A lone tryptophan sits on a helix of this acyl carrier protein from Hyphomicrobiales, at one end of a hydrophobic stretch bordered by charged residues. Here an antibody Fv aimed at that surface goes through successive mutations, each mutant compared with the current lead. Every structure and binding outcome is computed rather than measured.

Target: MQASFDSDRVLRWIVVYLAVISGEDSDTIDPDMPLSHFDLDSVDAVEMALQFETTFDRQIGAEFFLAANATVRGLAELIIANAAAHAD

Starting Fv: VH: QVQLVQSGGGVVQPRRSLRLSCAASGFLSSLEQYHWVRQAPGKGLEWVAVIGVHNSKTYYADSVKGRFTVSRDNSKNTLYLQMNSLRAEDTSVYYCARFHPTIGEDEVAYDLGATWGQGTLVTVSS VL: QPVLTQPPSASGSPGQRVTISCSGSSSNIGGDDVNWYQQLPGTAPKLLIYSYDKRPSGVPDRFSGSKSGTSASLAISGLQSEDEAVYYCAALDRSPGRSLVFGGGTKLTVL

Antibody residues are marked HC (heavy chain) or LC (light chain), and unmarked residues are the target's. Numbering is sequential along each chain.

## HC 29 and 104

Q: Does HC Ser29Ala + Gly104Asp improve the fit?

A: No, predicted binding worsens. Alanine lacks the hydroxyl that HC Ser29 uses to hydrogen-bond with Glu47, and aspartate adds charge where HC Gly104 grazes Trp13 and Thr55. Either could hurt, but the mutant's placement is uncertain.

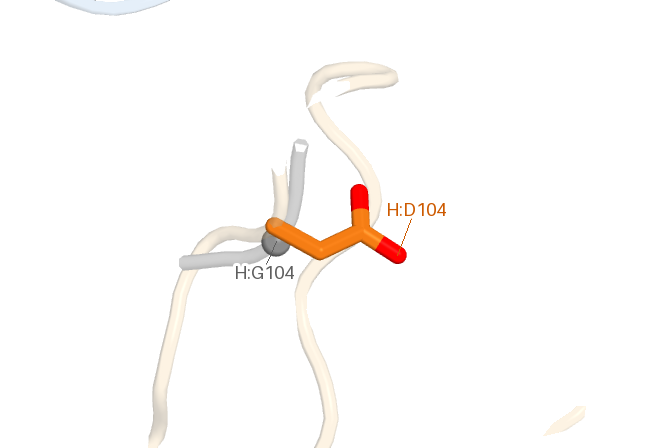
HC Gly104Asp, old residue gray and new orange; target residues, blue elsewhere, are too distant to appear. Throughout, dashed lines are the polar contacts of just the one model drawn; the text goes by what most predictions agree on, which may be fewer bonds.

## HC 31 and 105

Q: Where does HC Leu31Trp + Glu105Asp land relative to the current lead?

A: Below it, by prediction. HC Leu31 nestles against Tyr17, Val20, Ile21 and Gln51, where tryptophan may be too bulky. Shortening HC Glu105 could pull it away from Met1. No reliable model confirms either idea.

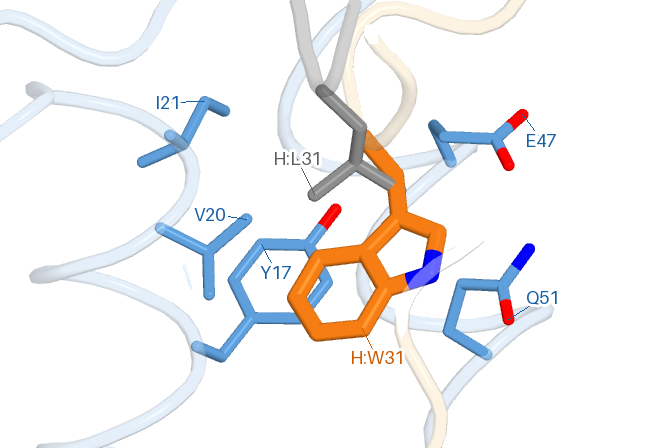
HC Leu31Trp beside Tyr17, Val20, Ile21 and Gln51.

## HC 30 and 104

Q: Is HC Ser30Trp + Gly104Trp a gain or a loss?

A: Seemingly a large loss in predicted binding, with no settled pose. The HC Ser30 hydroxyl that bonds to Asp44 is gone, and big rings replacing such small residues plausibly crowd the interface.

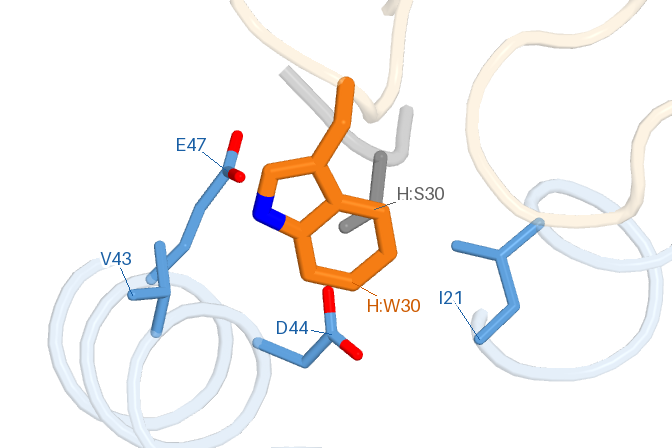
HC Ser30Trp overlaid on the lead's pose, near Val43, Asp44 and Glu47.

## HC 33 and 103

Q: What does HC Gln33Glu + Ile103Phe mean for binding?

A: Reduced binding is predicted. HC Ile103 lies against Trp13, Val16, Tyr17 and Val20, a patch that may not accommodate a rigid ring. HC Gln33 only skims Val20 and Gly23, which offer glutamate no countercharge. The new contacts are unresolved.

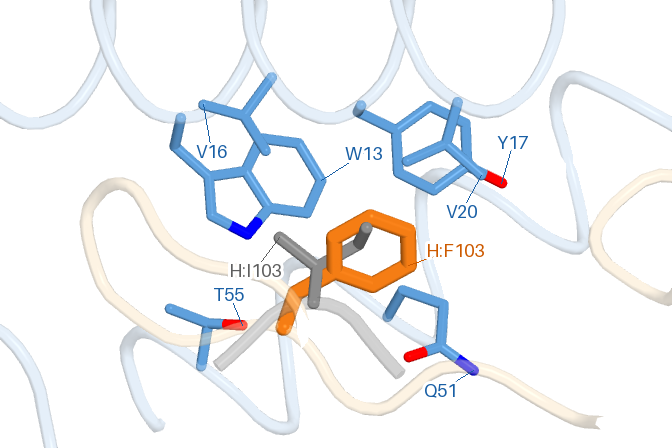
HC Ile103Phe among Trp13, Val16, Tyr17 and Val20.

## HC 54 and 107

Q: Is HC His54Phe + Glu107Gly harmful or helpful?

A: Helpful, the prediction says, and this becomes the current lead. HC Phe54 gives up histidine's hydrogen bond to the Phe38 backbone, keeps its packing with Ile21 and Leu40, and adds Asp44. A nonpolar ring may suit those aliphatic neighbors better.

HC Gly107 surrenders salt bridges to Arg9 and Arg12, so these appear dispensable. Meanwhile, HC Gln33 gains a hydrogen bond to the Val20 backbone, and HC Glu105 shifts its packing from Met1 to Phe56. Neither mutation can be credited alone.

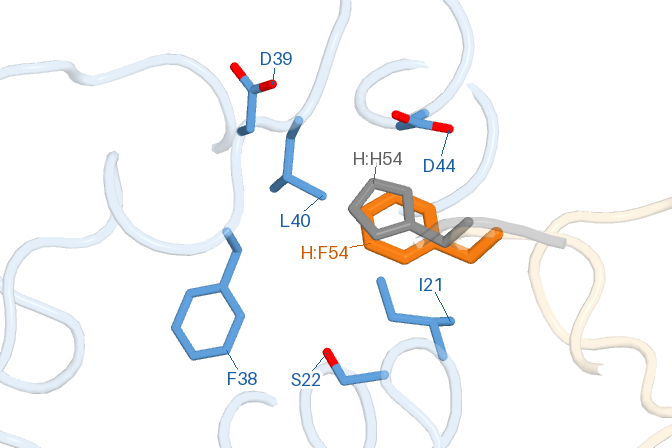
HC His54Phe with Ile21, Phe38, Leu40 and Asp44.

## HC 29, 31, 59 and 106

Q: Does HC Ser29Pro + Leu31Phe + Tyr59Trp + Asp106Leu improve complementarity?

A: No, predicted binding worsens sharply, and no dependable pose emerges. The mutations remove the hydroxyls linking HC Ser29 to Glu47 and HC Tyr59 to the Gly23 backbone. Proline might also distort the loop carrying HC 31 toward Tyr17 and Ile21.

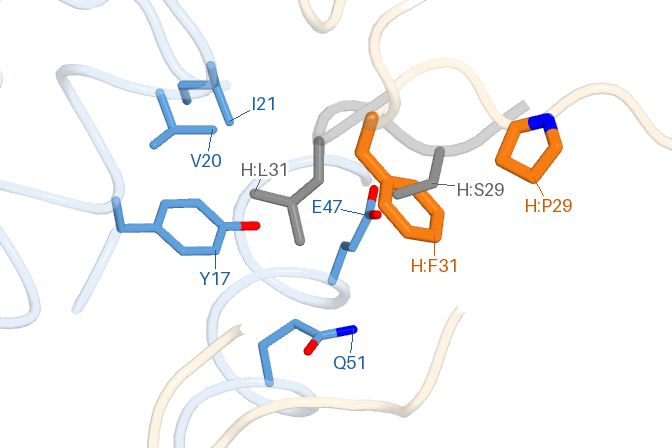
HC Ser29Pro + Leu31Phe overlaid on the lead's pose, near Tyr17, Ile21 and Glu47.

## HC 30, 55 and 57, LC 94

Q: Where does HC Ser30Tyr + Asn55Tyr + Lys57Arg + LC Arg94Tyr land?

A: Far below the current lead in predicted binding. In the lead, HC Ser30 hydrogen-bonds to Asp44 and Glu47, HC Asn55 bonds to the Ser22 backbone, HC Lys57 pairs with Glu24, and LC Arg94 rests on Asp25. Bulky tyrosines may disrupt this polar network, though their positions are uncertain.

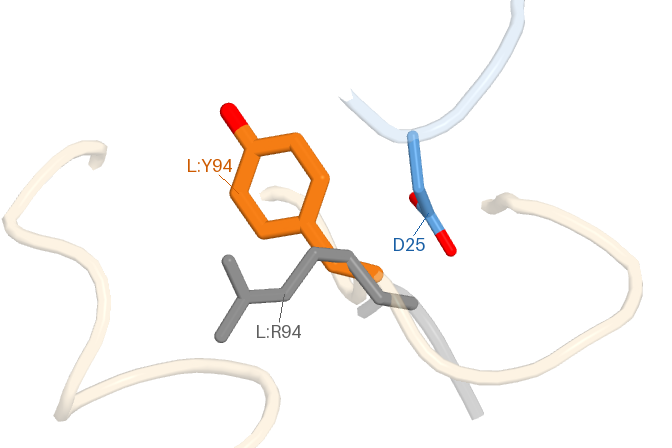
LC Arg94Tyr overlaid on the lead's pose, beside Asp25.

## HC 33, 57, 101 and 106

Q: Would you call HC Gln33Leu + Lys57Tyr + Pro101Glu + Asp106Gln a gain or a loss?

A: A heavy predicted loss. Leucine cannot reproduce the side-chain hydrogen bond from HC Gln33 to Val20, and tyrosine cannot form a salt bridge with Glu24. Glutamate also brings charge where HC Pro101 meets hydrophobic Val20. Without a trustworthy structure, all remain suspects.

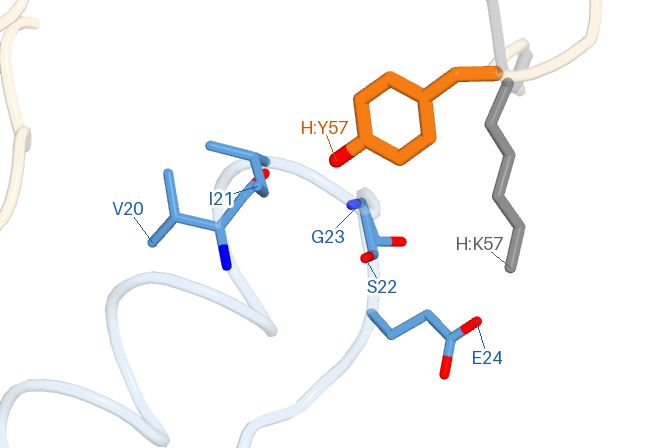
HC Lys57Tyr overlaid on the lead's pose, near Ser22, Gly23 and Glu24.

## HC 106, LC 94

Q: What is the consequence of HC Asp106Ile + LC Arg94His?

A: Greatly reduced binding is expected. HC Asp106 sits loosely by Arg9 and Arg12, while LC Arg94 touches Asp25. Both mutations may forfeit attraction between opposite charges, but the mutant has no clear pose, and these modest contacts hardly explain such a drop.

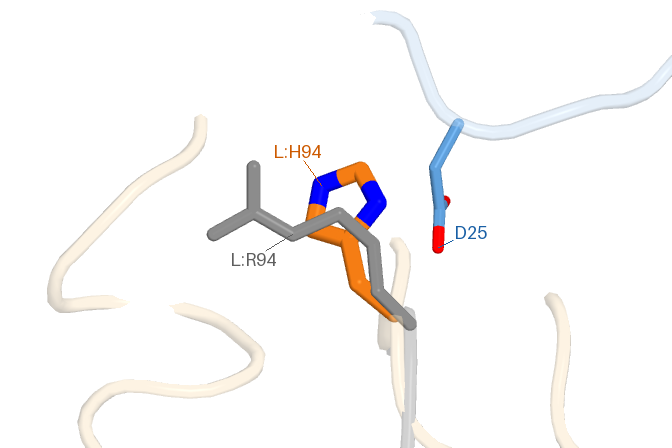
LC Arg94His overlaid on the lead's pose, beside Asp25.

## HC 31 and 54, LC 97 and 98

Q: Is HC Leu31Phe + Phe54Tyr + LC Gly97Thr + Arg98Lys harmful or helpful?

A: Harmful, as modelled. HC Tyr54 bonds to the Phe38 backbone and touches Ser22, but leaves Leu40 and Asp44, hinting again that packing matters more here than that bond. HC Phe31 adds contact with Val20, LC Lys98 loosens from Gly23, and LC Thr97 finds no steady partner. Hydrogen bonds from HC Gln33 to Val20 and HC Ile103 to Trp13 also disappear.

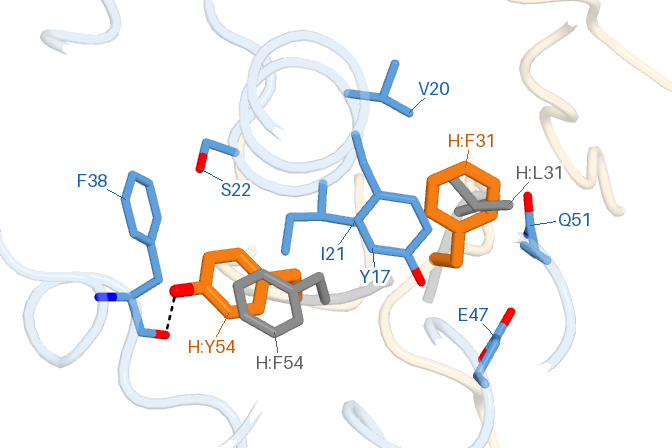
HC Leu31Phe + Phe54Tyr with Tyr17, Val20, Ile21, Ser22 and Phe38.

## HC 29, 30 and 103, LC 97

Q: Does HC Ser29Trp + Ser30Gly + Ile103Val + LC Gly97Arg improve the interface?

A: No, computed binding is much worse. Both serine hydroxyls that engage the Asp44 and Glu47 patch vanish. That is a plausible cause, but the mutant cannot be placed reliably, and the other mutations' effects are hidden.

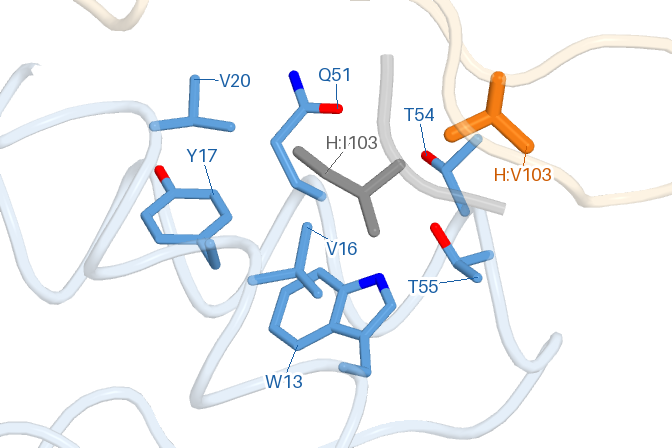
HC Ile103Val overlaid on the lead's pose, near Trp13, Val16, Tyr17 and Thr55.

## HC 31, 54 and 103, LC 98

Q: Where does HC Leu31Pro + Phe54Trp + Ile103Val + LC Arg98Leu stand against the current lead?

A: Far below it, by prediction, with its geometry in doubt. Proline may undo the packing of HC Leu31 against Tyr17, Ile21 and Gln51, while tryptophan may overfill the space HC Phe54 occupies beside Leu40.

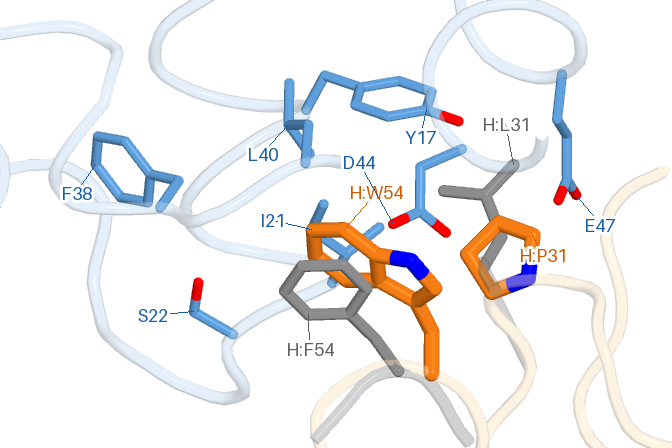
HC Leu31Pro + Phe54Trp overlaid on the lead's pose, near Tyr17, Ile21 and Leu40.

## HC 29 and 105

Q: Is HC Ser29Leu + Glu105Leu a gain or a loss?

A: Seemingly a steep loss in computed binding. HC Ser29 again loses its means of bonding to Glu47. HC Glu105 leans on Phe56 and bonds to Arg9 through its own backbone. Leucine could in principle do both, but no firm pose shows whether it does.

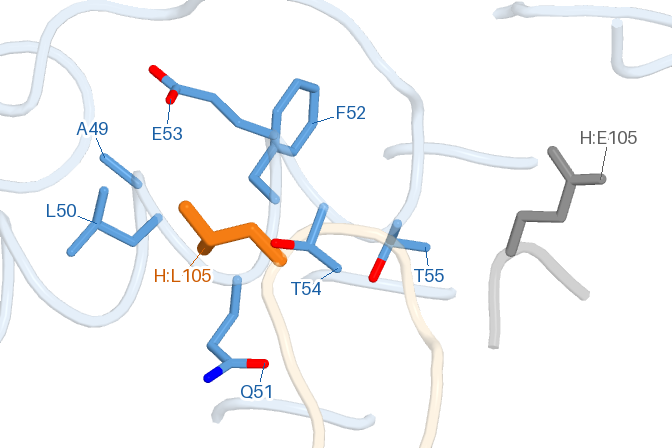
HC Glu105Leu overlaid on the lead's pose, beside Ala49 through Thr55.

## HC 52 and 103

Q: How would you sum up HC Gly52Leu + Ile103Val?

A: Enhanced predicted binding, making this the current lead. HC Val103 keeps isoleucine's packing with Trp13, Val16 and Tyr17, and its backbone still bonds to Trp13 and Thr55. HC Leu52 brushes Ile21, Ser22 and Gly23, where glycine had no lasting contact. Yet HC Gln33 loses its Val20 bond and HC Lys57 its Glu24 salt bridge, so the contacts leave the gain largely unexplained.

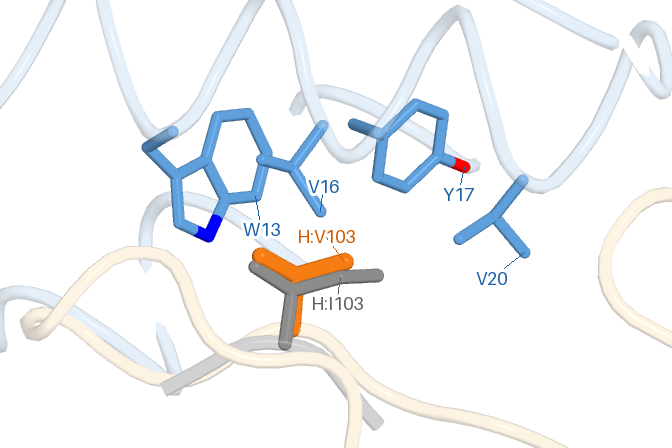
HC Ile103Val against Trp13, Val16, Tyr17 and Val20.

## HC 33 and 101, LC 31 and 98

Q: Is HC Gln33Arg + Pro101Leu + LC Gly31Arg + Arg98Trp harmful or helpful?

A: Helpful, by prediction, and the mutations are kept. Where LC Arg98 only grazed the target, tryptophan covers Ala19, Val20 and Gly23 and hydrogen-bonds to the Glu24 backbone. LC Arg31 creates a salt bridge with Asp27, HC Arg33 restores the Val20 backbone bond, and HC Leu101 maintains proline's Val20 contact.

Nearby, HC Leu52 settles against Ser22, while HC Tyr59 loses its Gly23 bond. Broader light-chain contact may drive the gain, though no mutation is tested alone.

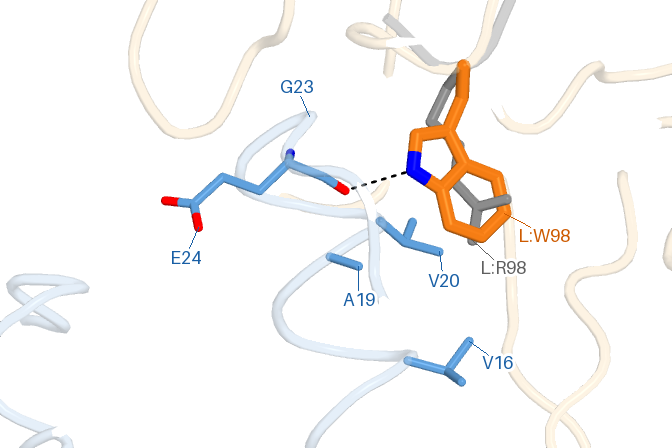
LC Arg98Trp with Ala19, Val20, Gly23 and Glu24.

## What the target wants

That last mutant is the best design overall, with a confidently modelled interface and far better predicted binding than the start. It carries HC Gln33Arg + Gly52Leu + His54Phe + Pro101Leu + Ile103Val + Glu107Gly and LC Gly31Arg + Arg98Trp.

Final Fv: VH: QVQLVQSGGGVVQPRRSLRLSCAASGFLSSLERYHWVRQAPGKGLEWVAVILVFNSKTYYADSVKGRFTVSRDNSKNTLYLQMNSLRAEDTSVYYCARFHLTVGEDGVAYDLGATWGQGTLVTVSS VL: QPVLTQPPSASGSPGQRVTISCSGSSSNIGRDDVNWYQQLPGTAPKLLIYSYDKRPSGVPDRFSGSKSGTSASLAISGLQSEDEAVYYCAALDRSPGWSLVFGGGTKLTVL

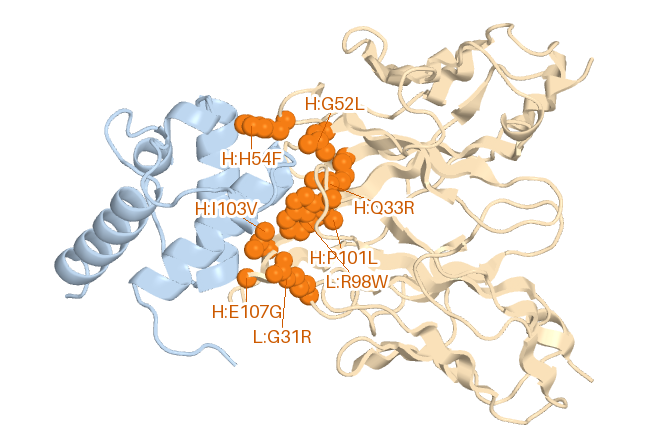
The final complex, target pale blue and antibody pale orange, with mutated side chains as orange spheres.

The predictions favor well-sized nonpolar side chains along the hydrophobic helix: valine at HC 103 against Trp13, leucines at HC 31 and 101, phenylalanine at HC 54 by Ile21 and Leu40, and tryptophan at LC 98 over Ala19 and Val20. Around that core, they favor small hydrogen-bond donors at HC 29 and 30 for Glu47, donors at HC 33 and 55 for the target's backbone, and a positive charge at LC 31 for Asp27.

They disfavor replacing the HC 29 to 31 stretch or LC Arg94, enlarging HC Gly104 or HC Phe54, and putting an aromatic ring at HC 103. These lessons come from combined mutations, so context matters: HC Ile103Val appears in two large predicted losses and also in the best design.